Side-chain choices for a minibinder against a RES domain protein

How does a small helical protein grip a surface that mixes aromatic rings, prolines, charged side chains and exposed loop backbone? Nonpolar groups need close packing, while polar groups need partners to replace the water they lose. This site on a RES domain protein from Deinococci poses both demands to a 69-residue minibinder.

Target sequence: MPRLQAWRLVTRHRAETAFDGEGSFRYGNRWNHPGARVVYLASTASLAALEVLIHAESYAELPEYLAFPVTFDAELVLDPPRLPPDWRADPAPPSTKELGSRWAAEGASVLLRVPSAVVPWEHNYVLNVSHPQYRRVHVGEPRPFAFDPRLLKG

Starting binder sequence: SPDEGLPDSVETPEQAYQAGFNFQDALEAEKRENGGISDEQAAELVEEKYPKIHSLYEQGLAMAEAAQQ

Here is the predicted structure of the unmutated complex.
């Protein structure tokens, strides 16, 4: 059975709650309305870092991060049957939020593979941490991660 | 006004989704206008400025939590 690896980058302060899905439950994201307990993973650590940078208010004082490796069998992953034509819109459109929210509520799989709005030929995963098969997903030991200071402007 | 045309309460899943979307839209607007404040800080501003949007959002969360039992 093929094994896949993905990454979740969180600030050190959030390490204890990195996989509780409460942020998405309260605030939603591109692929879910508030009300779904999901977390977002990137297919590579570099994509995870890029996703963080596009939301950073300032590069001058990026906090300390931890990178969690996440591994799982490929059979746990569902691809969307069809992407909404506006899936990459900014701000995130109702279409992607509805697709992911419905997927989470139906419990169709533990992971949904979605394209990255940042690098559209790469993908992220939405992980339903409330799914009965969540226990089949392995969250490994986190690694310290710091952004290279040459990314700082100014 | 962003509060105009909103229902009095959240009673259906469709209303919960719309309440969530209205809240997200207001949250993102506050973050754009306030220099990249946190989600938590933006949510406090939404509650202060748009109490009906925030109230319907909280009802939607409560409905979602109950459905997960």
């Amino acid at each position: 059975m093929p094994r896949l690896q993905a990454w979740r980058l969180v600030t050190r302060h959030r390490a204890e709650t990195a996989f509780d899905g409460e942020g998405s439950f309260r605030y939603g994201n591109r692929w879910n309305h508030p009300g779904a307990r999901v977390v977002y993973l990137a297919s590579t650590a570099s994509l995870a870092a890029l996703e963080v940078l596009i939301h950073a208010e300032s590069y001058a004082e990026l906090p300390e991060y931890l990178a969690f490796p996440v591994t799982f069998d490929a059979e746990l992953v569902l691809d969307p049957p069809r992407l909404p034509p506006d899936w990459r819109a900014d701000p995130a459109p109702p279409s992607t939020k509805e697709l992911g929210s419905r997927w989470a509520a139906e419990g169709a799989s533990v992971l949904l593979r979605v394209p990255s709005a940042v690098v559209p030929w790469e993908h992220n995963y939405v992980l339903n941490v409330s799914h009965p098969q969540y226990r089949r997903v392995h969250v490994g030991e986190p690694r310290p991660f710091a952004f290279d200071p040459r990314l700082l402007k100014g | 006004s962003p509060d105009e045309g909103l229902p009095d309460s959240v009673e259906t899943p469709e209303q919960a989704y719309q309440a969530g979307f209205n809240f997200q839209d207001a949250l993102e607007a506050e973050k754009r206008e306030n220099g990249g404040i946190s989600d938590e800080q933006a949510a406090e501003l939404v509650e202060e400025k748009y109490p009906k949007i925030h109230s319907l959002y909280e009802q939607g969360l409560a409905m979602a939590e109950a459905a997960q039992q």

Nothing here is measured in the laboratory: all structures and effects on binding are a model's predictions. Each design makes one change to the binder and is compared with the baseline, the best design so far.

1. Problem: What does Q24W, in the binder's first helix, do? Solution: The design ranks far worse, and the baseline stands. Binder Gln24 hydrogen-bonds to the backbone of target Tyr27 and Asn32, packs against Pro34 and Lys97, and also hydrogen-bonds to that lysine. With tryptophan, the binder cannot be placed reliably. The large ring probably neither fits the space nor replaces an amide that can both donate and accept hydrogen bonds.

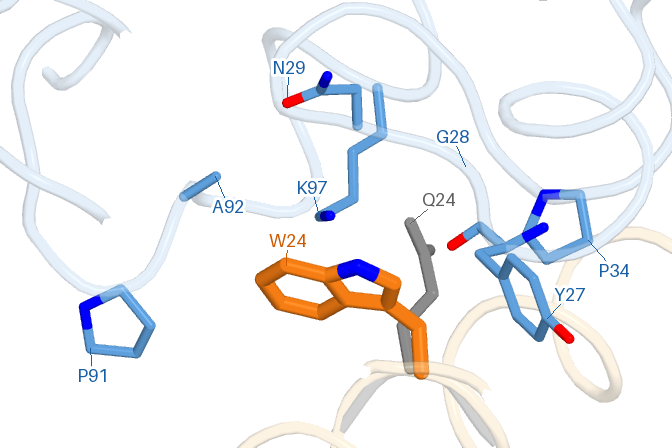
Q24W is laid onto the earlier design's pose, with the old side chain gray, the new one orange, and target residues including Tyr27, Pro34 and Lys97 blue. Dashes in these pictures mark polar contacts in a single prediction; the discussion ignores those that don't recur across predictions.

2. Problem: How does M63Q, in the third helix, fare? Solution: Predicted affinity is about the same, so Met63 stays. Neither methionine nor glutamine keeps a steady contact with the target, which may be why the added polarity matters little.

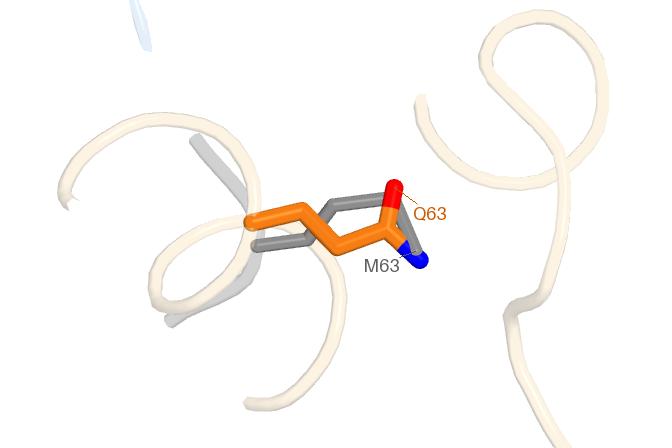
M63Q is shown with no target residue close enough to draw.

3. Problem: What follows from L27H, in the first helix? Solution: This design ranks better and becomes the baseline. Binder His27 packs against target Tyr27, as the leucine does. Elsewhere, binder Tyr17 loses contact with target His33, and binder Phe21 with target Lys97. A flat, polar ring may suit the tyrosine better than a branched hydrocarbon, though the contacts alone do not explain the gain.

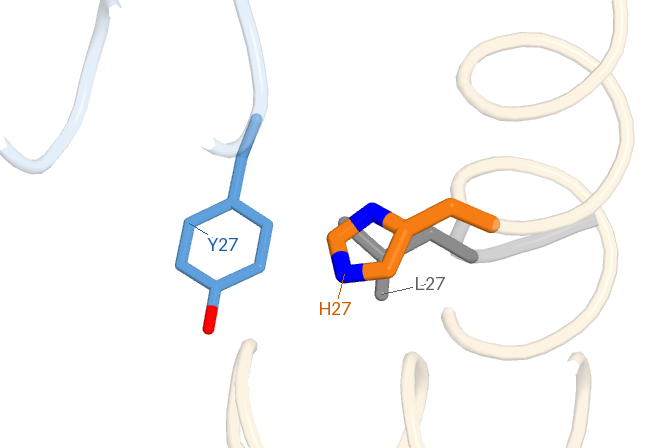
L27H is shown beside target Tyr27.

4. Problem: How does F23N, also in the first helix, compare? Solution: Predicted affinity is far lower, and Phe23 is retained. The binder's phenylalanine rests against target Tyr27, whereas the asparagine design has no dependable bound arrangement. A short, polar amide seems a poor substitute for that broad aromatic surface.

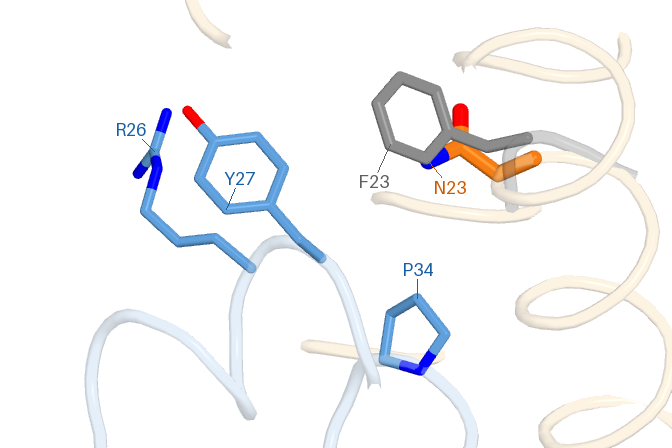
F23N is shown with target Arg26, Tyr27 and Pro34.

5. Problem: What happens when R32A removes a charge from the first helix? Solution: The ranking hardly moves, and the change is not kept. Binder Arg32 only grazes target Pro91, and alanine makes no lasting contact. Binder Ala64 picks up packing against target Phe25. The arginine appears to contribute little.

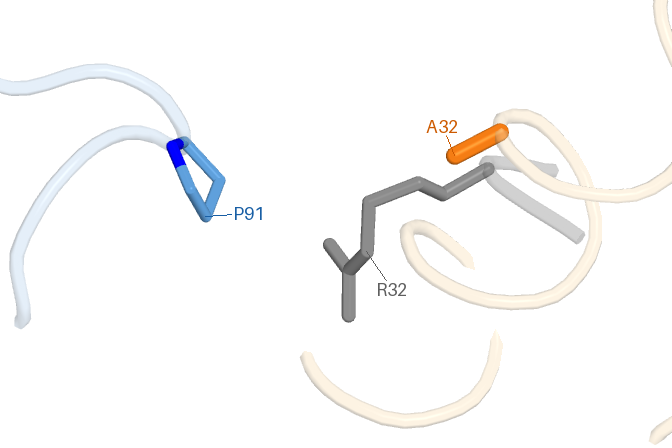
R32A is shown near target Pro91.

6. Problem: Where does Q24Y, in the first helix, place the design? Solution: It ranks far worse, so Gln24 stays. In this baseline the glutamine hydrogen-bonds to target His33 and the backbone of Asn29 and Asn32, while packing against Pro34 and Lys97. Tyrosine keeps only the Lys97 packing. Binder Tyr17 regains target His33, but binder Glu28 loses its salt bridge to target Lys97. Losing these polar links is a likely cause of the drop.

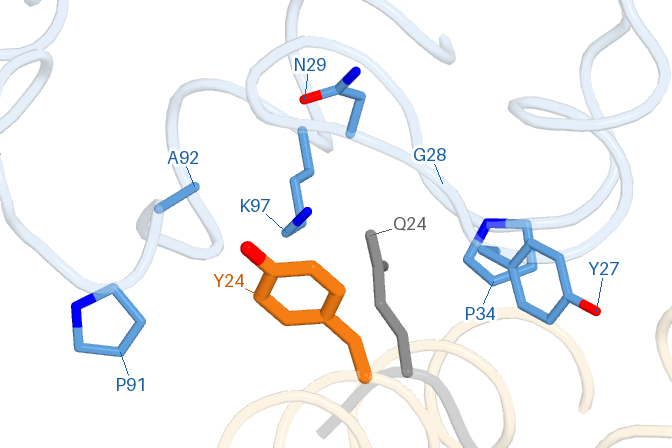
Q24Y is shown among target residues including Asn29, Pro34 and Lys97.

7. Problem: What is the effect of F21V, a smaller side chain in the first helix? Solution: Predicted affinity is higher, and Val21 joins His27 in the baseline. Binder Phe21 touches target His33 and Pro94; valine touches only His33. Binder Tyr17 and Ala64 gain packing against target His33 and Phe25 respectively, and binder Arg32 forms a salt bridge with target Asp90. Binder Leu61, however, parts from target Pro34. Less bulk may let neighbouring side chains settle more comfortably against the target.

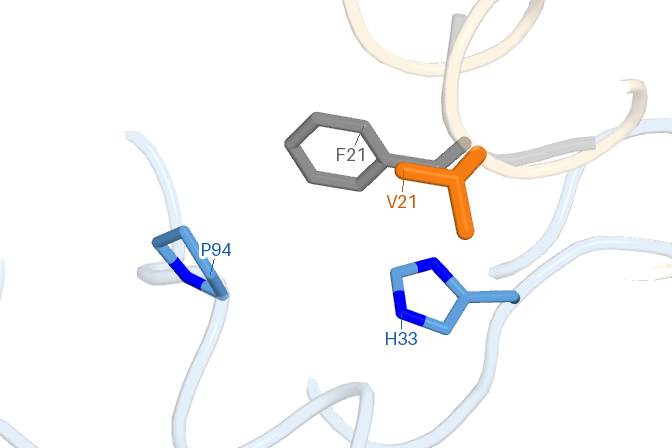
F21V is shown with target His33 and Pro94.

8. Problem: How does the third helix take L61F? Solution: The design ranks far worse and is set aside. Binder Leu61 lies against target Phe25, but with phenylalanine the model finds no convincing way to dock the binder. Aromatic rings often pair well, yet this space may be too tight for a larger, rigid group.

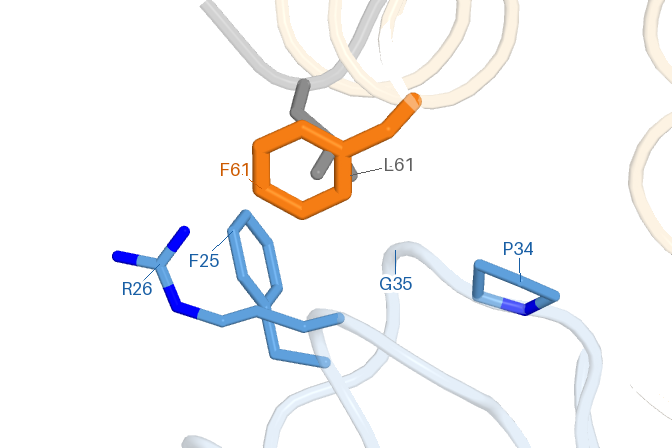
L61F is shown with target Phe25, Arg26, Pro34 and Gly35.

9. Problem: What does Y57W do in the same helix? Solution: It ranks better, and Trp57 is carried forward. Like tyrosine, tryptophan packs against target Arg26 and hydrogen-bonds to its backbone, but its other packing partner shifts from Pro34 to Tyr27. Binder Leu61 gains contact with target Arg26, while binder Gln24 loses a hydrogen bond to the backbone of target Tyr27. The indole plausibly helps by offering a wider face while preserving a hydrogen-bond donor.

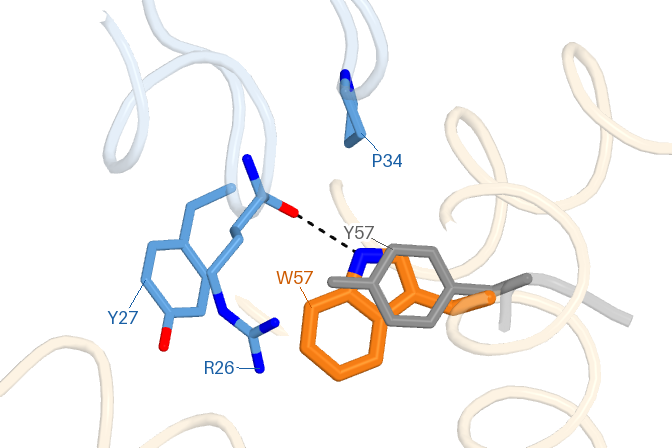
Y57W is shown with target Arg26, Tyr27 and Pro34.

10. Problem: What comes of R32W, late in the first helix? Solution: Predicted affinity is essentially unchanged, and Arg32 remains. The binder's arginine packs against target Pro91 in this baseline, while tryptophan finds no stable partner. Together with the alanine result, this suggests that the proline contact is dispensable.

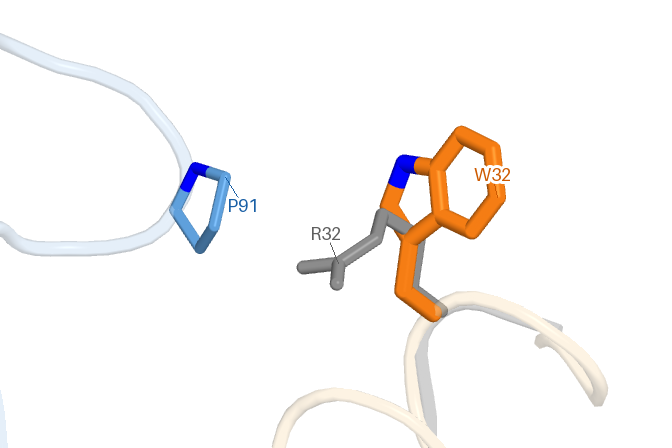
R32W is shown near target Pro91.

11. Problem: How does Y17S, in the first helix, rank? Solution: It comes out about level with the baseline, which keeps Tyr17. The tyrosine sits against target His33 and Ser101, and serine holds neither contact. A side chain can apparently touch the target without adding much predicted affinity.

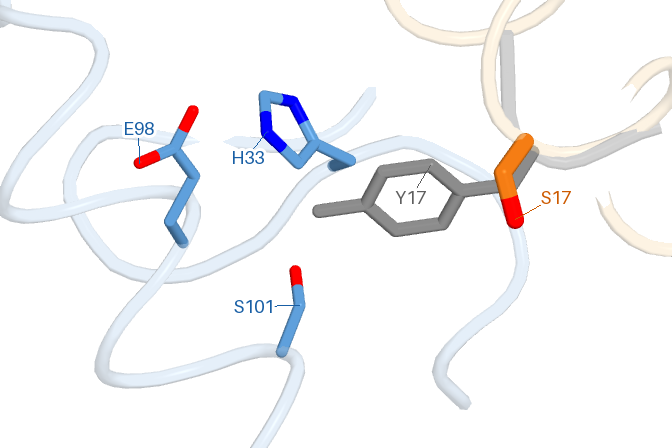
Y17S is shown with target His33, Glu98 and Ser101.

12. Problem: What happens when Q24R puts a positive charge in the first helix? Solution: Predicted affinity is far lower, and the change is dropped. Arginine preserves the glutamine's packing against target Gly28, Pro34 and Lys97 and its bond to the Asn29 backbone, and it adds packing against Asn29. However, it loses the hydrogen bonds to target His33 and the Asn32 backbone, and brings its charge close to the positive Lys97. Lost bonds and repulsion probably outweigh a new hydrogen bond between binder Tyr17 and target Glu98.

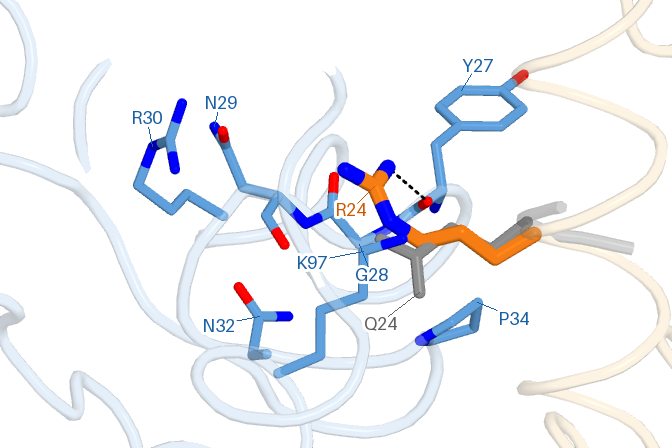
Q24R is shown among target residues including Asn29, Asn32 and Lys97.

13. Problem: Does S38T, in the loop after the first helix, alter the ranking? Solution: It stays about the same, and the baseline holds. Binder Ser38 merely brushes target Glu57, and threonine has no persistent contact. This looks like a mild substitution at the edge of the interface.

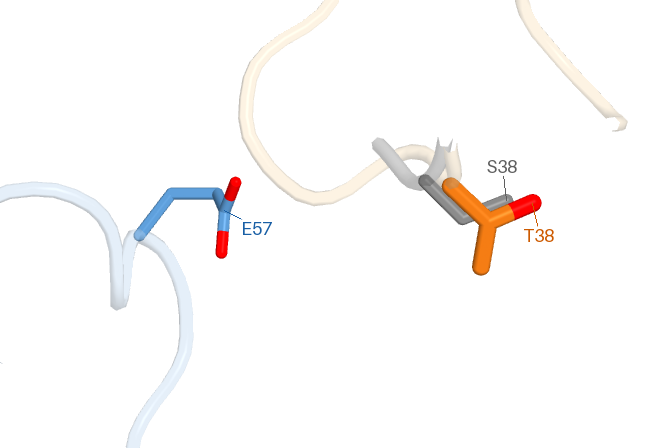
S38T is shown near target Glu57.

14. Problem: What about G36Y, in the same loop? Solution: The design ranks much like the baseline and is not adopted. Binder Gly36 scarcely reaches target Glu57, whereas tyrosine packs against both Ala56 and Glu57. The added contact brings no evident benefit, perhaps because it lies at the rim of the site.

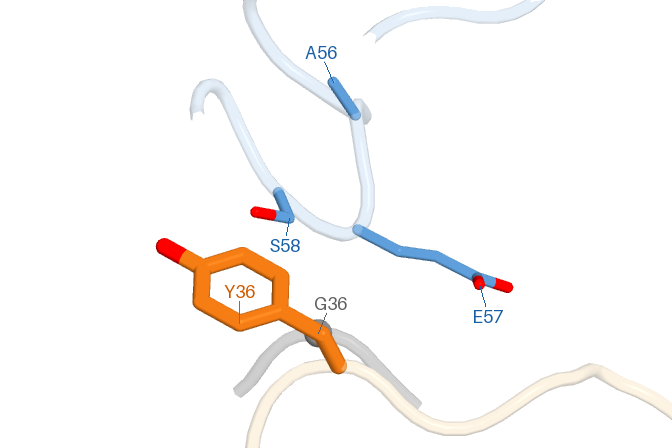
G36Y is shown with target Ala56, Glu57 and Ser58.

15. Problem: How does Q24Y fare now that the baseline carries Val21 and Trp57? Solution: Again it ranks far worse, and Gln24 is kept. Tyrosine packs against target Lys97 and this time hydrogen-bonds to it, but gives up the glutamine's contacts with target Gly28, Asn29, Asn32, His33 and Pro34. The salt bridge from binder Glu28 to target Lys97 also disappears. A bond to the lysine seemingly cannot replace the amide's fit to the target loop.

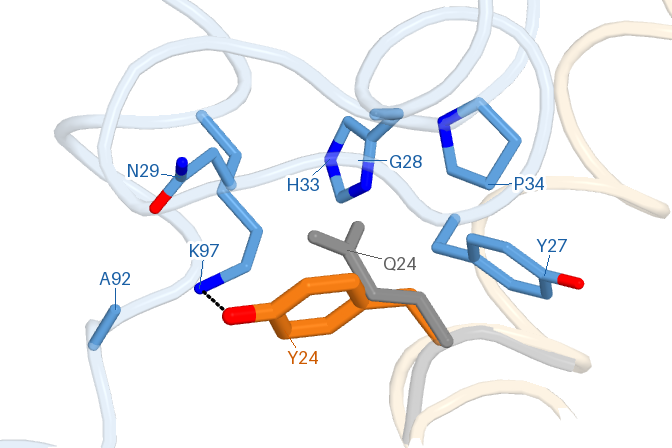
Q24Y is shown among target residues including Asn29, His33 and Lys97.

16. Problem: What does F23Y, adding a hydroxyl in the first helix, do? Solution: Predicted affinity holds roughly steady, and Phe23 stays. Either ring packs against target Tyr27. Set beside the asparagine result, this suggests that the ring matters and the hydroxyl is simply tolerated.

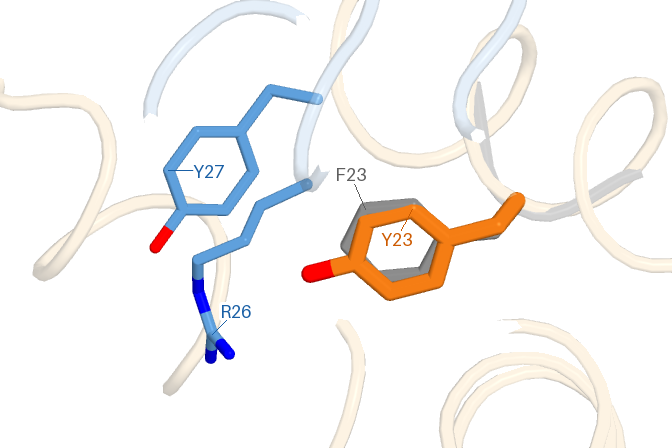
F23Y is shown with target Arg26 and Tyr27.

17. Problem: How does G20L, within the first helix, compare? Solution: The design ranks far worse, leaving the baseline in place. Binder Gly20 makes only glancing contact with target Pro34, and the leucine design yields no trustworthy placement. Although leucine generally favors helices more than glycine does, having no side chain here probably lets the helix approach the target loop.

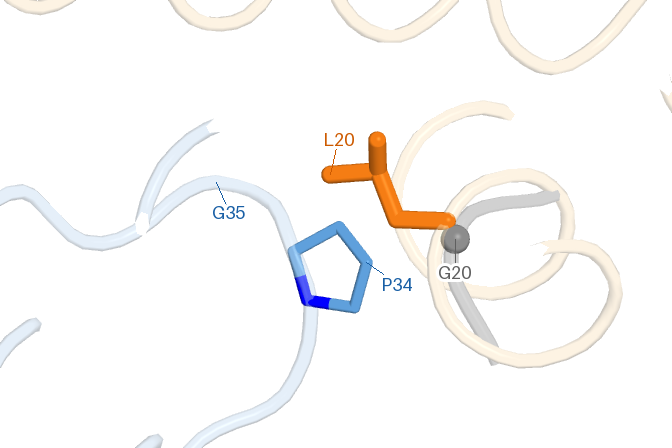
G20L is laid onto the earlier design's pose beside target Pro34 and Gly35.

The best design overall is design 9, which combines L27H, F21V and Y57W. It ranks far better than the start, and its interface is predicted with confidence.

Final binder sequence: SPDEGLPDSVETPEQAYQAGVNFQDAHEAEKRENGGISDEQAAELVEEKYPKIHSLWEQGLAMAEAAQQ

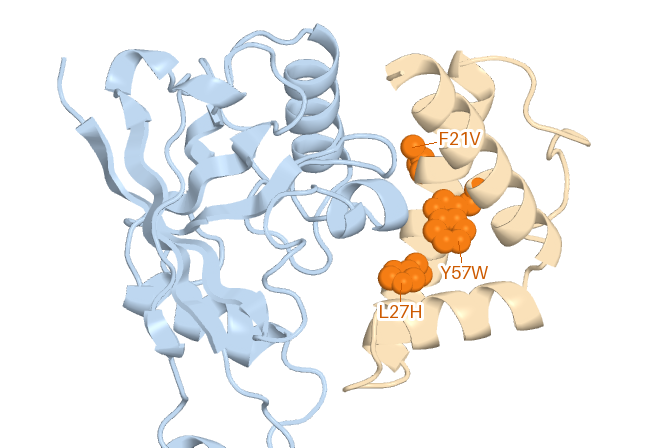
The whole final complex shows the target in pale blue and the binder in pale orange, with side chains that differ from the start as orange spheres.

What does this target want from a binder? The predictions favor glutamine at binder position 24, where its amide bonds to the target loop at Asn29, Asn32 and His33. Around target Tyr27 they favor rings: phenylalanine or tyrosine at binder position 23, histidine at 27, and tryptophan at 57, which also bonds to the backbone of target Arg26. Elsewhere they prefer modest size, with glycine at binder position 20, valine at 21 against target His33, and leucine at 61 against target Phe25 and Arg26.

The modelled interface also has salt bridges from binder Glu28 to target Lys97 and from binder Glu65 to target Arg37, plus hydrogen bonds from binder Gln68 to target Gly35 and Arg37, though no change tests these directly. The changes tried at binder positions 17, 32, 36, 38 and 63 make little difference. For high predicted affinity, avoid large aromatics or arginine at binder position 24, a small polar residue at 23, and added bulk at 20 or 61.